Side-chain substitutions in a minibinder against a Pseudomonas DUF1090 protein

The surface covered by the binder was a largely helical face of a DUF1090 domain-containing protein from Pseudomonas, where valines and leucines lay among acidic residues and arginines. The 68-residue minibinder met it with three strands and their connecting loops. Every structure and binding effect described here was computed, and none was measured.

Target sequence: MHKPLLVSALLLTSALAYAAGSATQPLSGCAGKRHAISEQLEIAKSYGNSNQQAGLEKELKAVEEHCNDADLRAEREAKVVKAVEEVDEREMDLREALAEGNQNDISKRQHKLQESRTELQRARDELGQ

Starting binder sequence: GLLFEIEVDGYPFKVFQADNKLVVFLLPDVSGDLVEIFDYDPDDPEKNKKKALKIAEKKVKQIKKAQQ

Modelled complex:
């Protein structure tokens, strides 16, 4: 690192470097939500699906008027926490079925556990969007 | 629910309890950086805090290394 860059560019470099490092990243937060809805809206328009178009336009307006990134982040964090609770409960359910030895119950609980792990992964993925 | 917050070298973290797990989030990372999920020890709150601090310190070290 050159000394002249450290003094003036430190504040700008940290913000610009992070933004530049994210230049290939998809949009996130409320901006990402608006973009996803806008994309679906263009598809609905191209097929002439007027009911879907009207619904997406209403949804887009609601996001533009009410979405803020701090609340969206908090909501997504809460979803991750709740999904972790579901996995924990399904792990306990499976342990109980294993202790009882009923194969049908074990299979059902394994399936439910896998579903909860899938939901946790979705919540984790959504947190980054 | 939210149990406590910690800060390491200016990086804030939130620590939630999720039944028998702790969940550590990095703030202000809006990219969805779930740092760690680990077992909660209900009989030793100081152990839970120390473990969360170690996790946060490790994450900060990783962030700083990636910036170099």
């Amino acid at each position: 690192m050159h000394k002249p860059l450290l003094v003036s560019a430190l504040l700008l470099t940290s913000a610009l470097a992070y933004a530049a490092g994210s230049a290939t990243q998809p949009l996130s937060g409320c901006a990402g939500k608006r973009h996803a809805i806008s994309e679906q809206l263009e598809i609905a328009k191209s097929y002439g699906n007027s009911n879907q178009q009207a619904g997406l336009e209403k949804e887009l307006k609601a996001v533009e008027e009410h979405c803020n990134d701090a609340d969206l982040r908090a909501e997504r964090e809460a979803k991750v926490v709740k999904a972790v609770e579901e996995v924990d409960e399904r792990e306990m359910d499976l342990r109980e079925a294993l202790a009882e030895g009923n194969q049908n119950d074990i299979s059902k609980r394994q399936h439910k556990l896998q579903e909860s792990r899938t939901e946790l992964q979705r919540a984790r993925d959504e947190l980054g969007q | 629910g939210l149990l406590f917050e910690i800060e390491v070298d200016g990086y804030p973290f939130k620590v939630f309890q999720a039944d028998n797990k702790l969940v550590v989030f990095l703030l202000p990372d809006v990219s969805g950086d779930l740092v760690e999920i680990f077992d909660y020890d209900p009989d030793d709150p100081e152990k839970n805090k120390k473990k969360a601090l170690k996790i946060a310190e490790k994450k900060v070290k990783q962030i700083k290394k990636a910036q170099q």

Binder residues F16, A18, V23, F25 and I37 initially covered the patch formed by target V80, V81 and V84, while binder K14 and K21 formed salt bridges with target E77 and E91. Each variant was made from and compared with the parent, the best design to that point, and replaced it only if predicted to bind better. All substitutions were in the binder.

The first variant combined D19K, P28Q and L34I. D19 had sat near the like charges of target E85 and D88, P28 had made no lasting contact, and L34 had rested against target V80 and R124. Predicted affinity stood above that of the starting design, and all three substitutions were carried forward. K19 formed a salt bridge with target E89, I34 added a backbone hydrogen bond to R124, and Q28 remained free. Relief of charge repulsion plausibly helped, although no substitution was isolated.

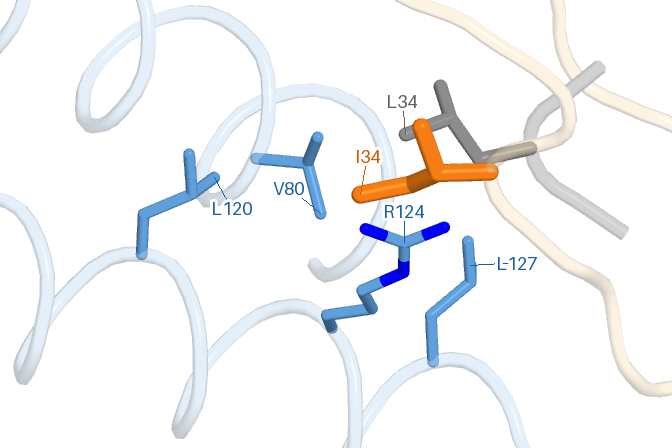
L34I is shown with target V80, L120, R124 and L127, with the old side chain gray, the new one orange and target residues blue. Dashes in these pictures mark polar contacts in a single prediction; the text counts only contacts that most of the models share.

V30K and I34D placed charges where V30 had touched target S28, G29 and D69, and I34 had touched V80 and R124. With this pair adopted, the binder was predicted to bind about as before, and the parent was kept. Both positions lost those contacts, but the binder shifted and its L26 and V35 made backbone hydrogen bonds to target R73 and R124, perhaps in compensation.

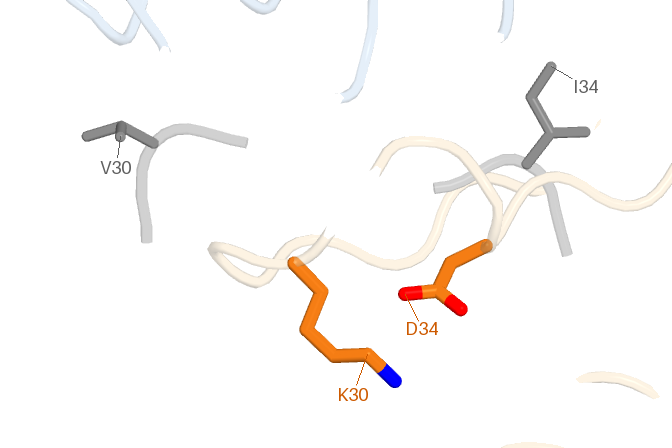
V30K and I34D are shown with the parent laid onto the new pose and no target residue near enough to draw.

I34V shortened the side chain facing target V80 and R124 by one carbon. This variant was predicted to bind far more tightly and became the parent. V34 kept the same partners and backbone hydrogen bond, so the contacts did not explain the gain. A smaller branched residue may have let the strand settle more comfortably against the target.

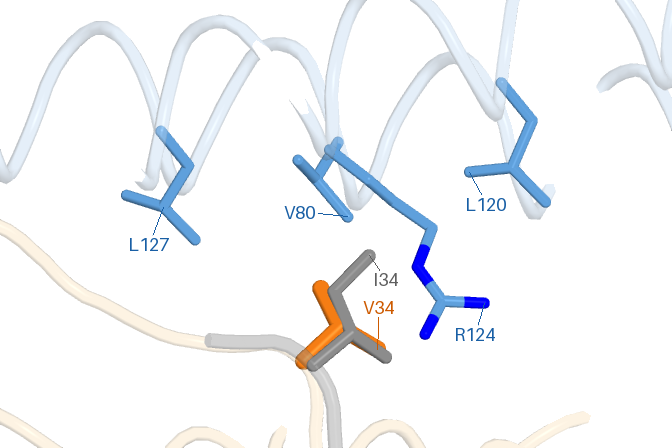
I34V is shown with target V80, L120, R124 and L127.

V34E put a carboxylate at the same site beside target V80 and R124. If the binder took on this change, its engagement was expected to be impaired. E34 found no stable partner, and the backbone bond to R124 passed to binder V35. Glutamate probably could not reproduce the close nonpolar fit of valine, even with an arginine nearby.

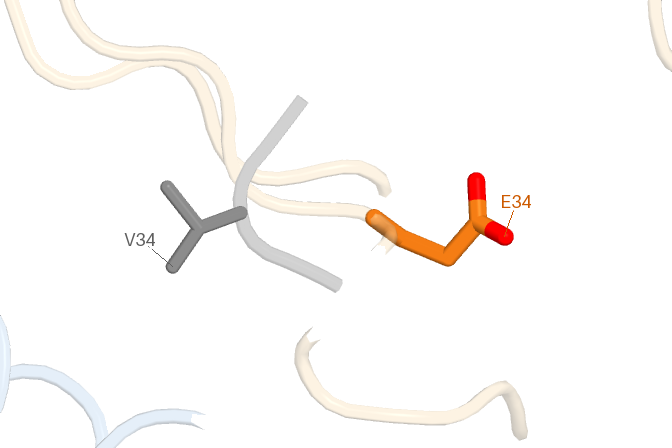
V34E is shown with the parent laid onto the new pose and no target residue within drawing range.

S31P and G32A altered the start of the fourth strand, where S31 had touched target G128 and G32 had shared a backbone hydrogen bond with target L127. Computed affinity fell below the parent's. P31 still met G128, while A32 leaned against target R73 and L127 without that bond. Both substitutions restrict backbone geometry, and either might have disturbed the pairing.

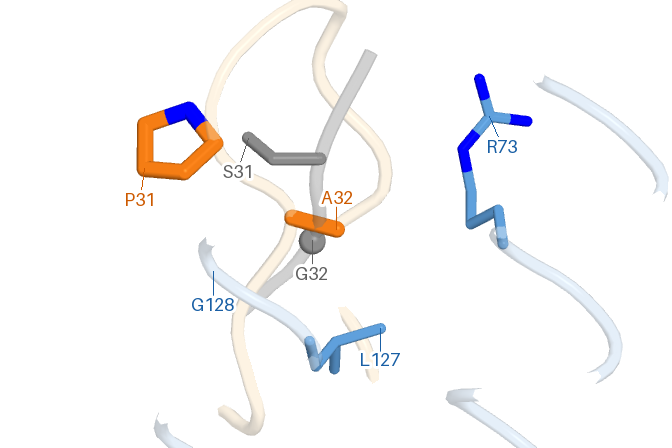
S31P and G32A are shown with target R73, L127 and G128, the parent laid onto the new pose.

K14M, D29L and V34F came together. K14 had paired with target E77, the D29 backbone had bonded to R73, and V34 had lain against V80 and R124. Once these were in place, modelled binding was far looser. The binder could not be positioned reliably, leaving its contacts unknown. Loss of the salt bridge and crowding by phenylalanine were both possible causes.

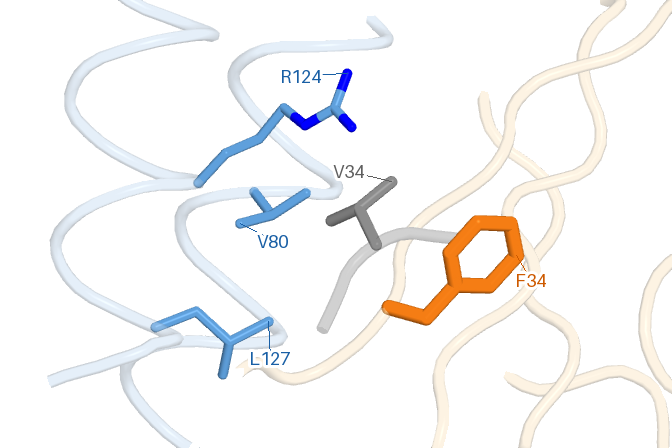
V34F is shown with target V80, R124 and L127, the variant laid onto the parent's pose.

A18K replaced an alanine of the second strand that had nestled against target V81 and V84. The variant was predicted to bind far less tightly than the parent, and no dependable arrangement of the complex emerged. A long, charged side chain probably could not be accommodated where a methyl group had met two valines.

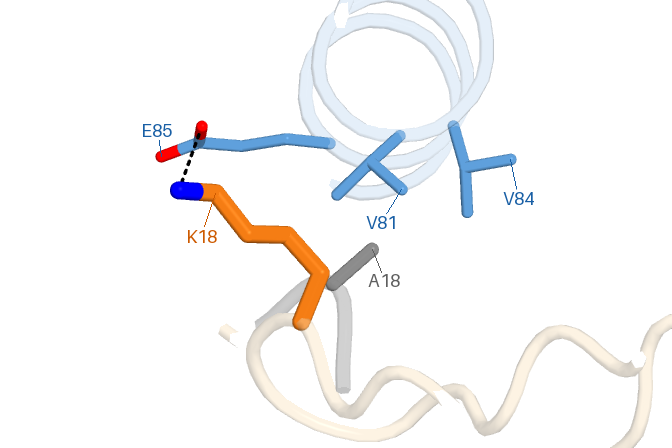
A18K is shown with target V81, V84 and E85.

S31G removed the side chain of a serine adjoining target G128. With this change, engagement was expected to be preserved, and the parent stayed. G31 only grazed target R73 and L127, and binder D29 lost its backbone bond to R73, suggesting that neither this bond nor the serine contributed much.

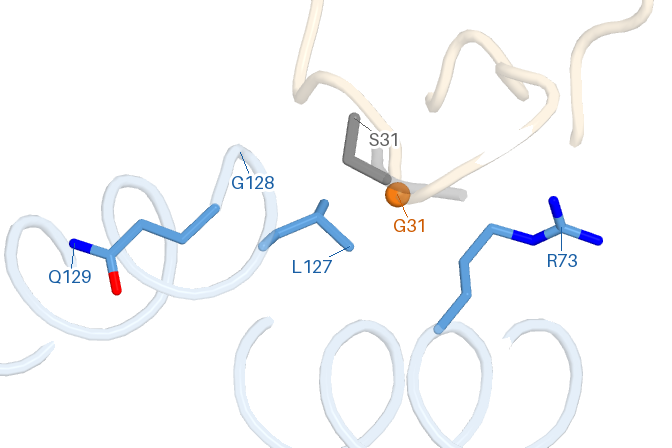
S31G is shown with target R73, L127, G128 and Q129.

A18N and V30K changed the alanine over target V81 and V84 and the loop valine beside S28, G29 and D69. Predicted affinity lay far below the parent's, and the binder's placement was uncertain. Suspicion fell on N18, since lysine there had been damaging and V30K had appeared in a neutral variant, but that variant had a different parent and an accompanying substitution.

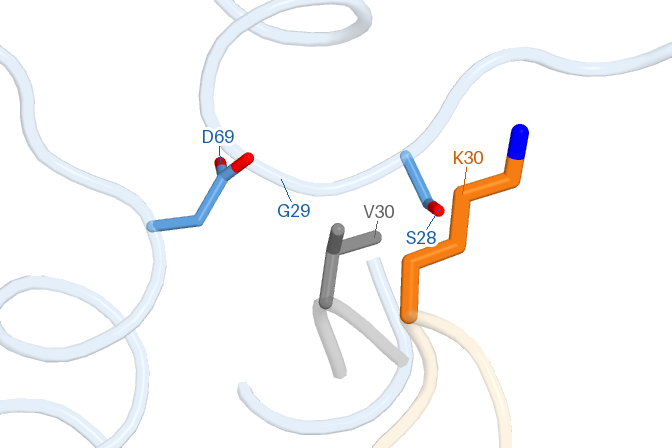
V30K is shown with target S28, G29 and D69, the variant laid onto the parent's pose.

The next variant carried N20G, V30G and V34I. N20 had hydrogen-bonded to target D88, V30 had met S28, G29 and D69, and V34 had met V80 and R124. Once all three were adopted, the binder was predicted to hold far more loosely. G20 kept only a backbone bond to D88, G30 scarcely reached the target, and I34 lacked the backbone bond to R124. The earlier advantage of valine over isoleucine suggested that this reversal explained at least part of the loss.

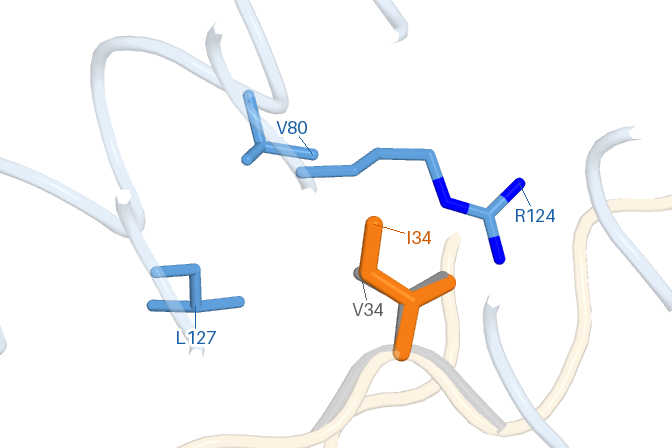
V34I is shown with target V80, R124 and L127, the parent laid onto the new pose.

K21G, L27R and G32K followed. K21 had lain across target V84 and paired with D88 and E91, L27 had brushed R73 and E77, and G32 had bonded to the L127 backbone. The variant bound far less tightly in the prediction. The binder shifted, G21 and R27 had no lasting partners, and K32 engaged target R124. Binder A18 and V23 left V84, so the cost may have combined lost salt bridges with poorer nonpolar cover.

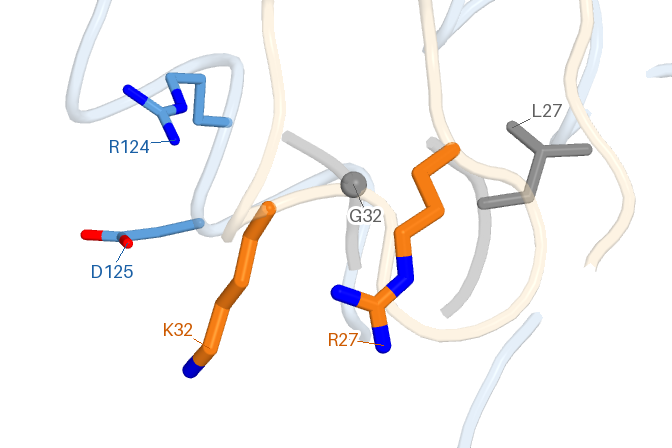
G32K and L27R are shown with target R124 and D125, the parent laid onto the new pose.

K14R and F25I changed the lysine paired with target E77 and the phenylalanine spanning E77, V80, V81 and L127. With both, engagement was expected to be enhanced, and this variant became the parent. R14 kept the salt bridge despite approaching the like charge of target R73, while I25 touched only E77 and L127. Binder F16 gained contact with E77, and binder L27 and S31 with R73. The smaller residue may have let its neighbours move closer, but its effect could not be separated from that of the arginine.

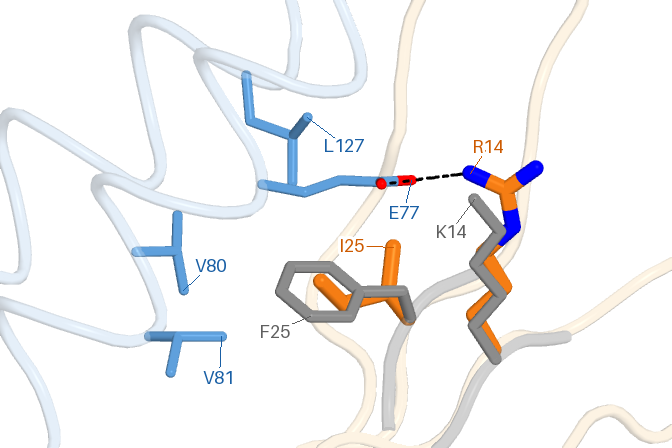
F25I and K14R are shown with target E77, V80, V81 and L127.

K21L, L27P and V30M were then combined. K21 had engaged target V84, D88 and E91, L27 had rested on R73, and V30 had touched S28, G29 and D69. Modelled affinity stood far below the parent's. L21 touched only D88, P27 and M30 made no persistent contact, and the shifted binder drew A18 away from target V81 and V84. Leucine cannot form salt bridges and proline often distorts strands, so either could have contributed.

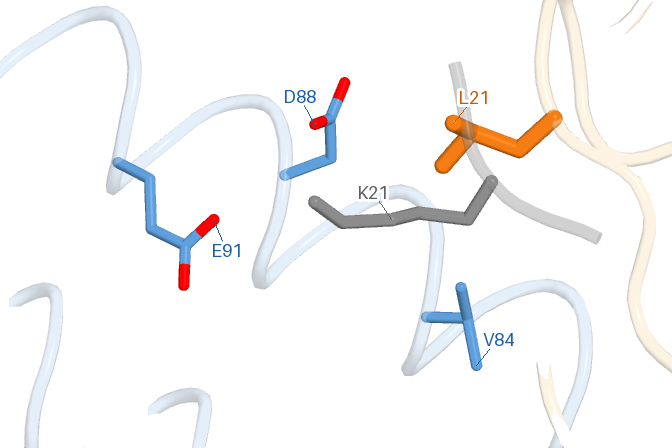
K21L is shown with target V84, D88 and E91.

N20G, now alone, removed a loop side chain that had touched and hydrogen-bonded to target D88. With glycine in place, the binder was predicted to bind as before, and the parent was retained. The backbone bond to D88 survived. The side chain thus seemed dispensable, and its removal an unlikely main cause of the earlier loss with V30G and V34I.

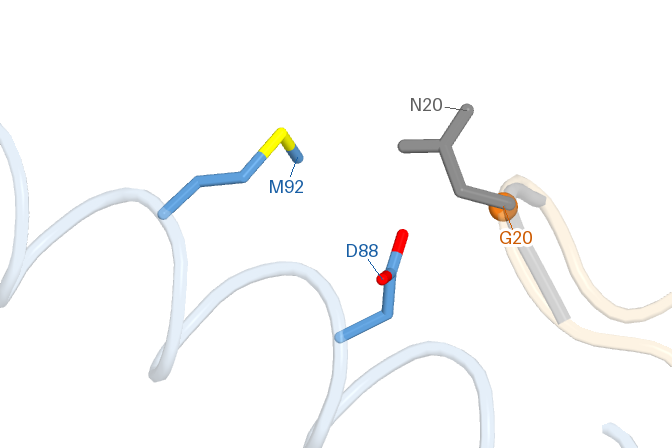
N20G is shown with target D88 and M92.

Another variant joined Q17V, K21Y and Q28D. Q17 had skimmed target V81 and E85, K21 had engaged V84, D88 and E91, and the Q28 backbone had by now bonded to R73. This variant was computed to bind far less tightly. V17 remained marginal, D28 lost contact, and Y21 hydrogen-bonded to D88, which binder N20 released. The missing lysine salt bridges were again a plausible, though unisolated, cause.

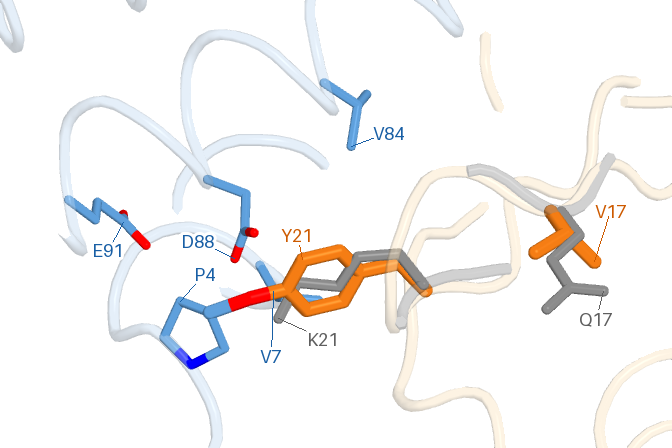
K21Y and Q17V are shown with target P4, V7, V84, D88 and E91, the parent laid onto the new pose.

K19Y, N20K and S31F introduced larger side chains. K19 had touched target E85 and paired with E89, N20 had bonded to D88, and S31 had met R73 and G128. If the binder took on all three, engagement was expected to weaken. Y19 lay against E85, D88 and E89, with a hydrogen bond replacing the salt bridge. K20 kept only the backbone bond, and F31 lost the bond to R73. The broader contact of tyrosine apparently did not offset the polar interactions given up.

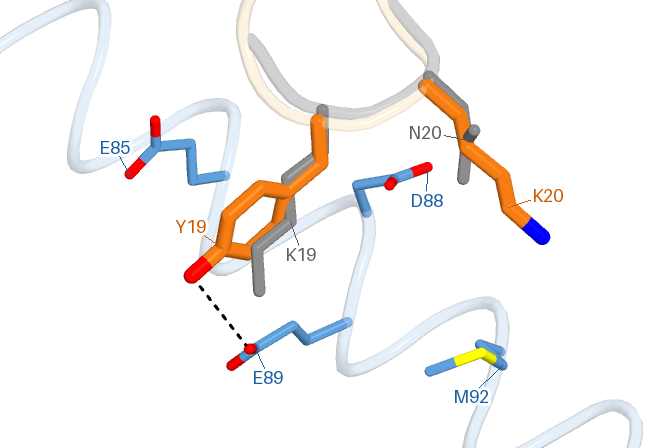
K19Y and N20K are shown with target E85, D88, E89 and M92.

V34E was tested again in the parent carrying R14 and I25, where valine still met target V80 and R124. Predicted affinity dropped far below that parent's. E34 again had no settled contact, binder V35 took over its partners, and binder A18 parted from target V81. This supported the inference that valine helped seat the whole sheet.

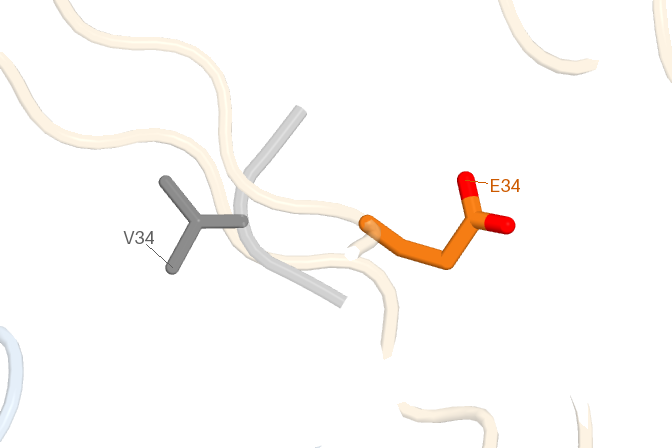
V34E is shown with the later parent laid onto the new pose and no target residue close enough to draw.

The best design overall was the variant that introduced K14R and F25I. It differed from the start by K14R, D19K, F25I, P28Q and L34V, had a confidently modelled interface, and was predicted to bind far better.

Final binder sequence: GLLFEIEVDGYPFRVFQAKNKLVVILLQDVSGDVVEIFDYDPDDPEKNKKKALKIAEKKVKQIKKAQQ

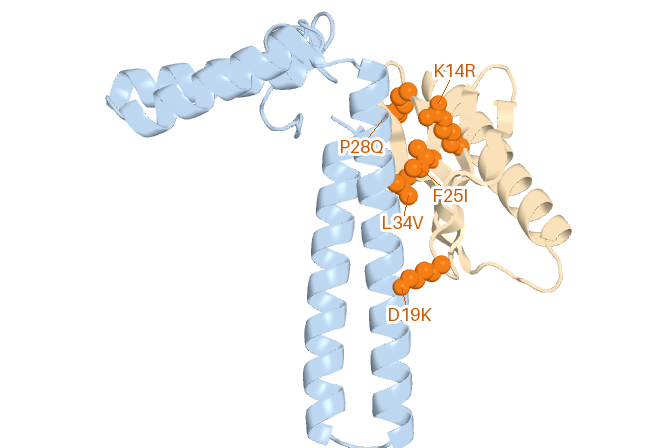
The final complex is shown with the target pale blue, the binder pale orange and the side chains that differ from the start as orange spheres.

The predictions favored compact nonpolar side chains over target V80, V81 and V84. Single substitutions gave the clearest evidence: valine at binder position 34 outperformed isoleucine and glutamate, and alanine at 18 far outperformed lysine. F16, V23, I25 and I37 completed this nonpolar face. Around it, the favored design set positive charges against the target's acids, with R14 at E77, K19 at E89, and K21 at D88 and E91, although these positions were changed only in combinations.

Binder positions 20 and 31 each tolerated glycine. The predictions argued against a long or charged residue at 18 and against replacing valine at 34. Less directly, they also disfavored giving up lysine at 21, or the glycine at 32 whose backbone paired with target L127 and G128.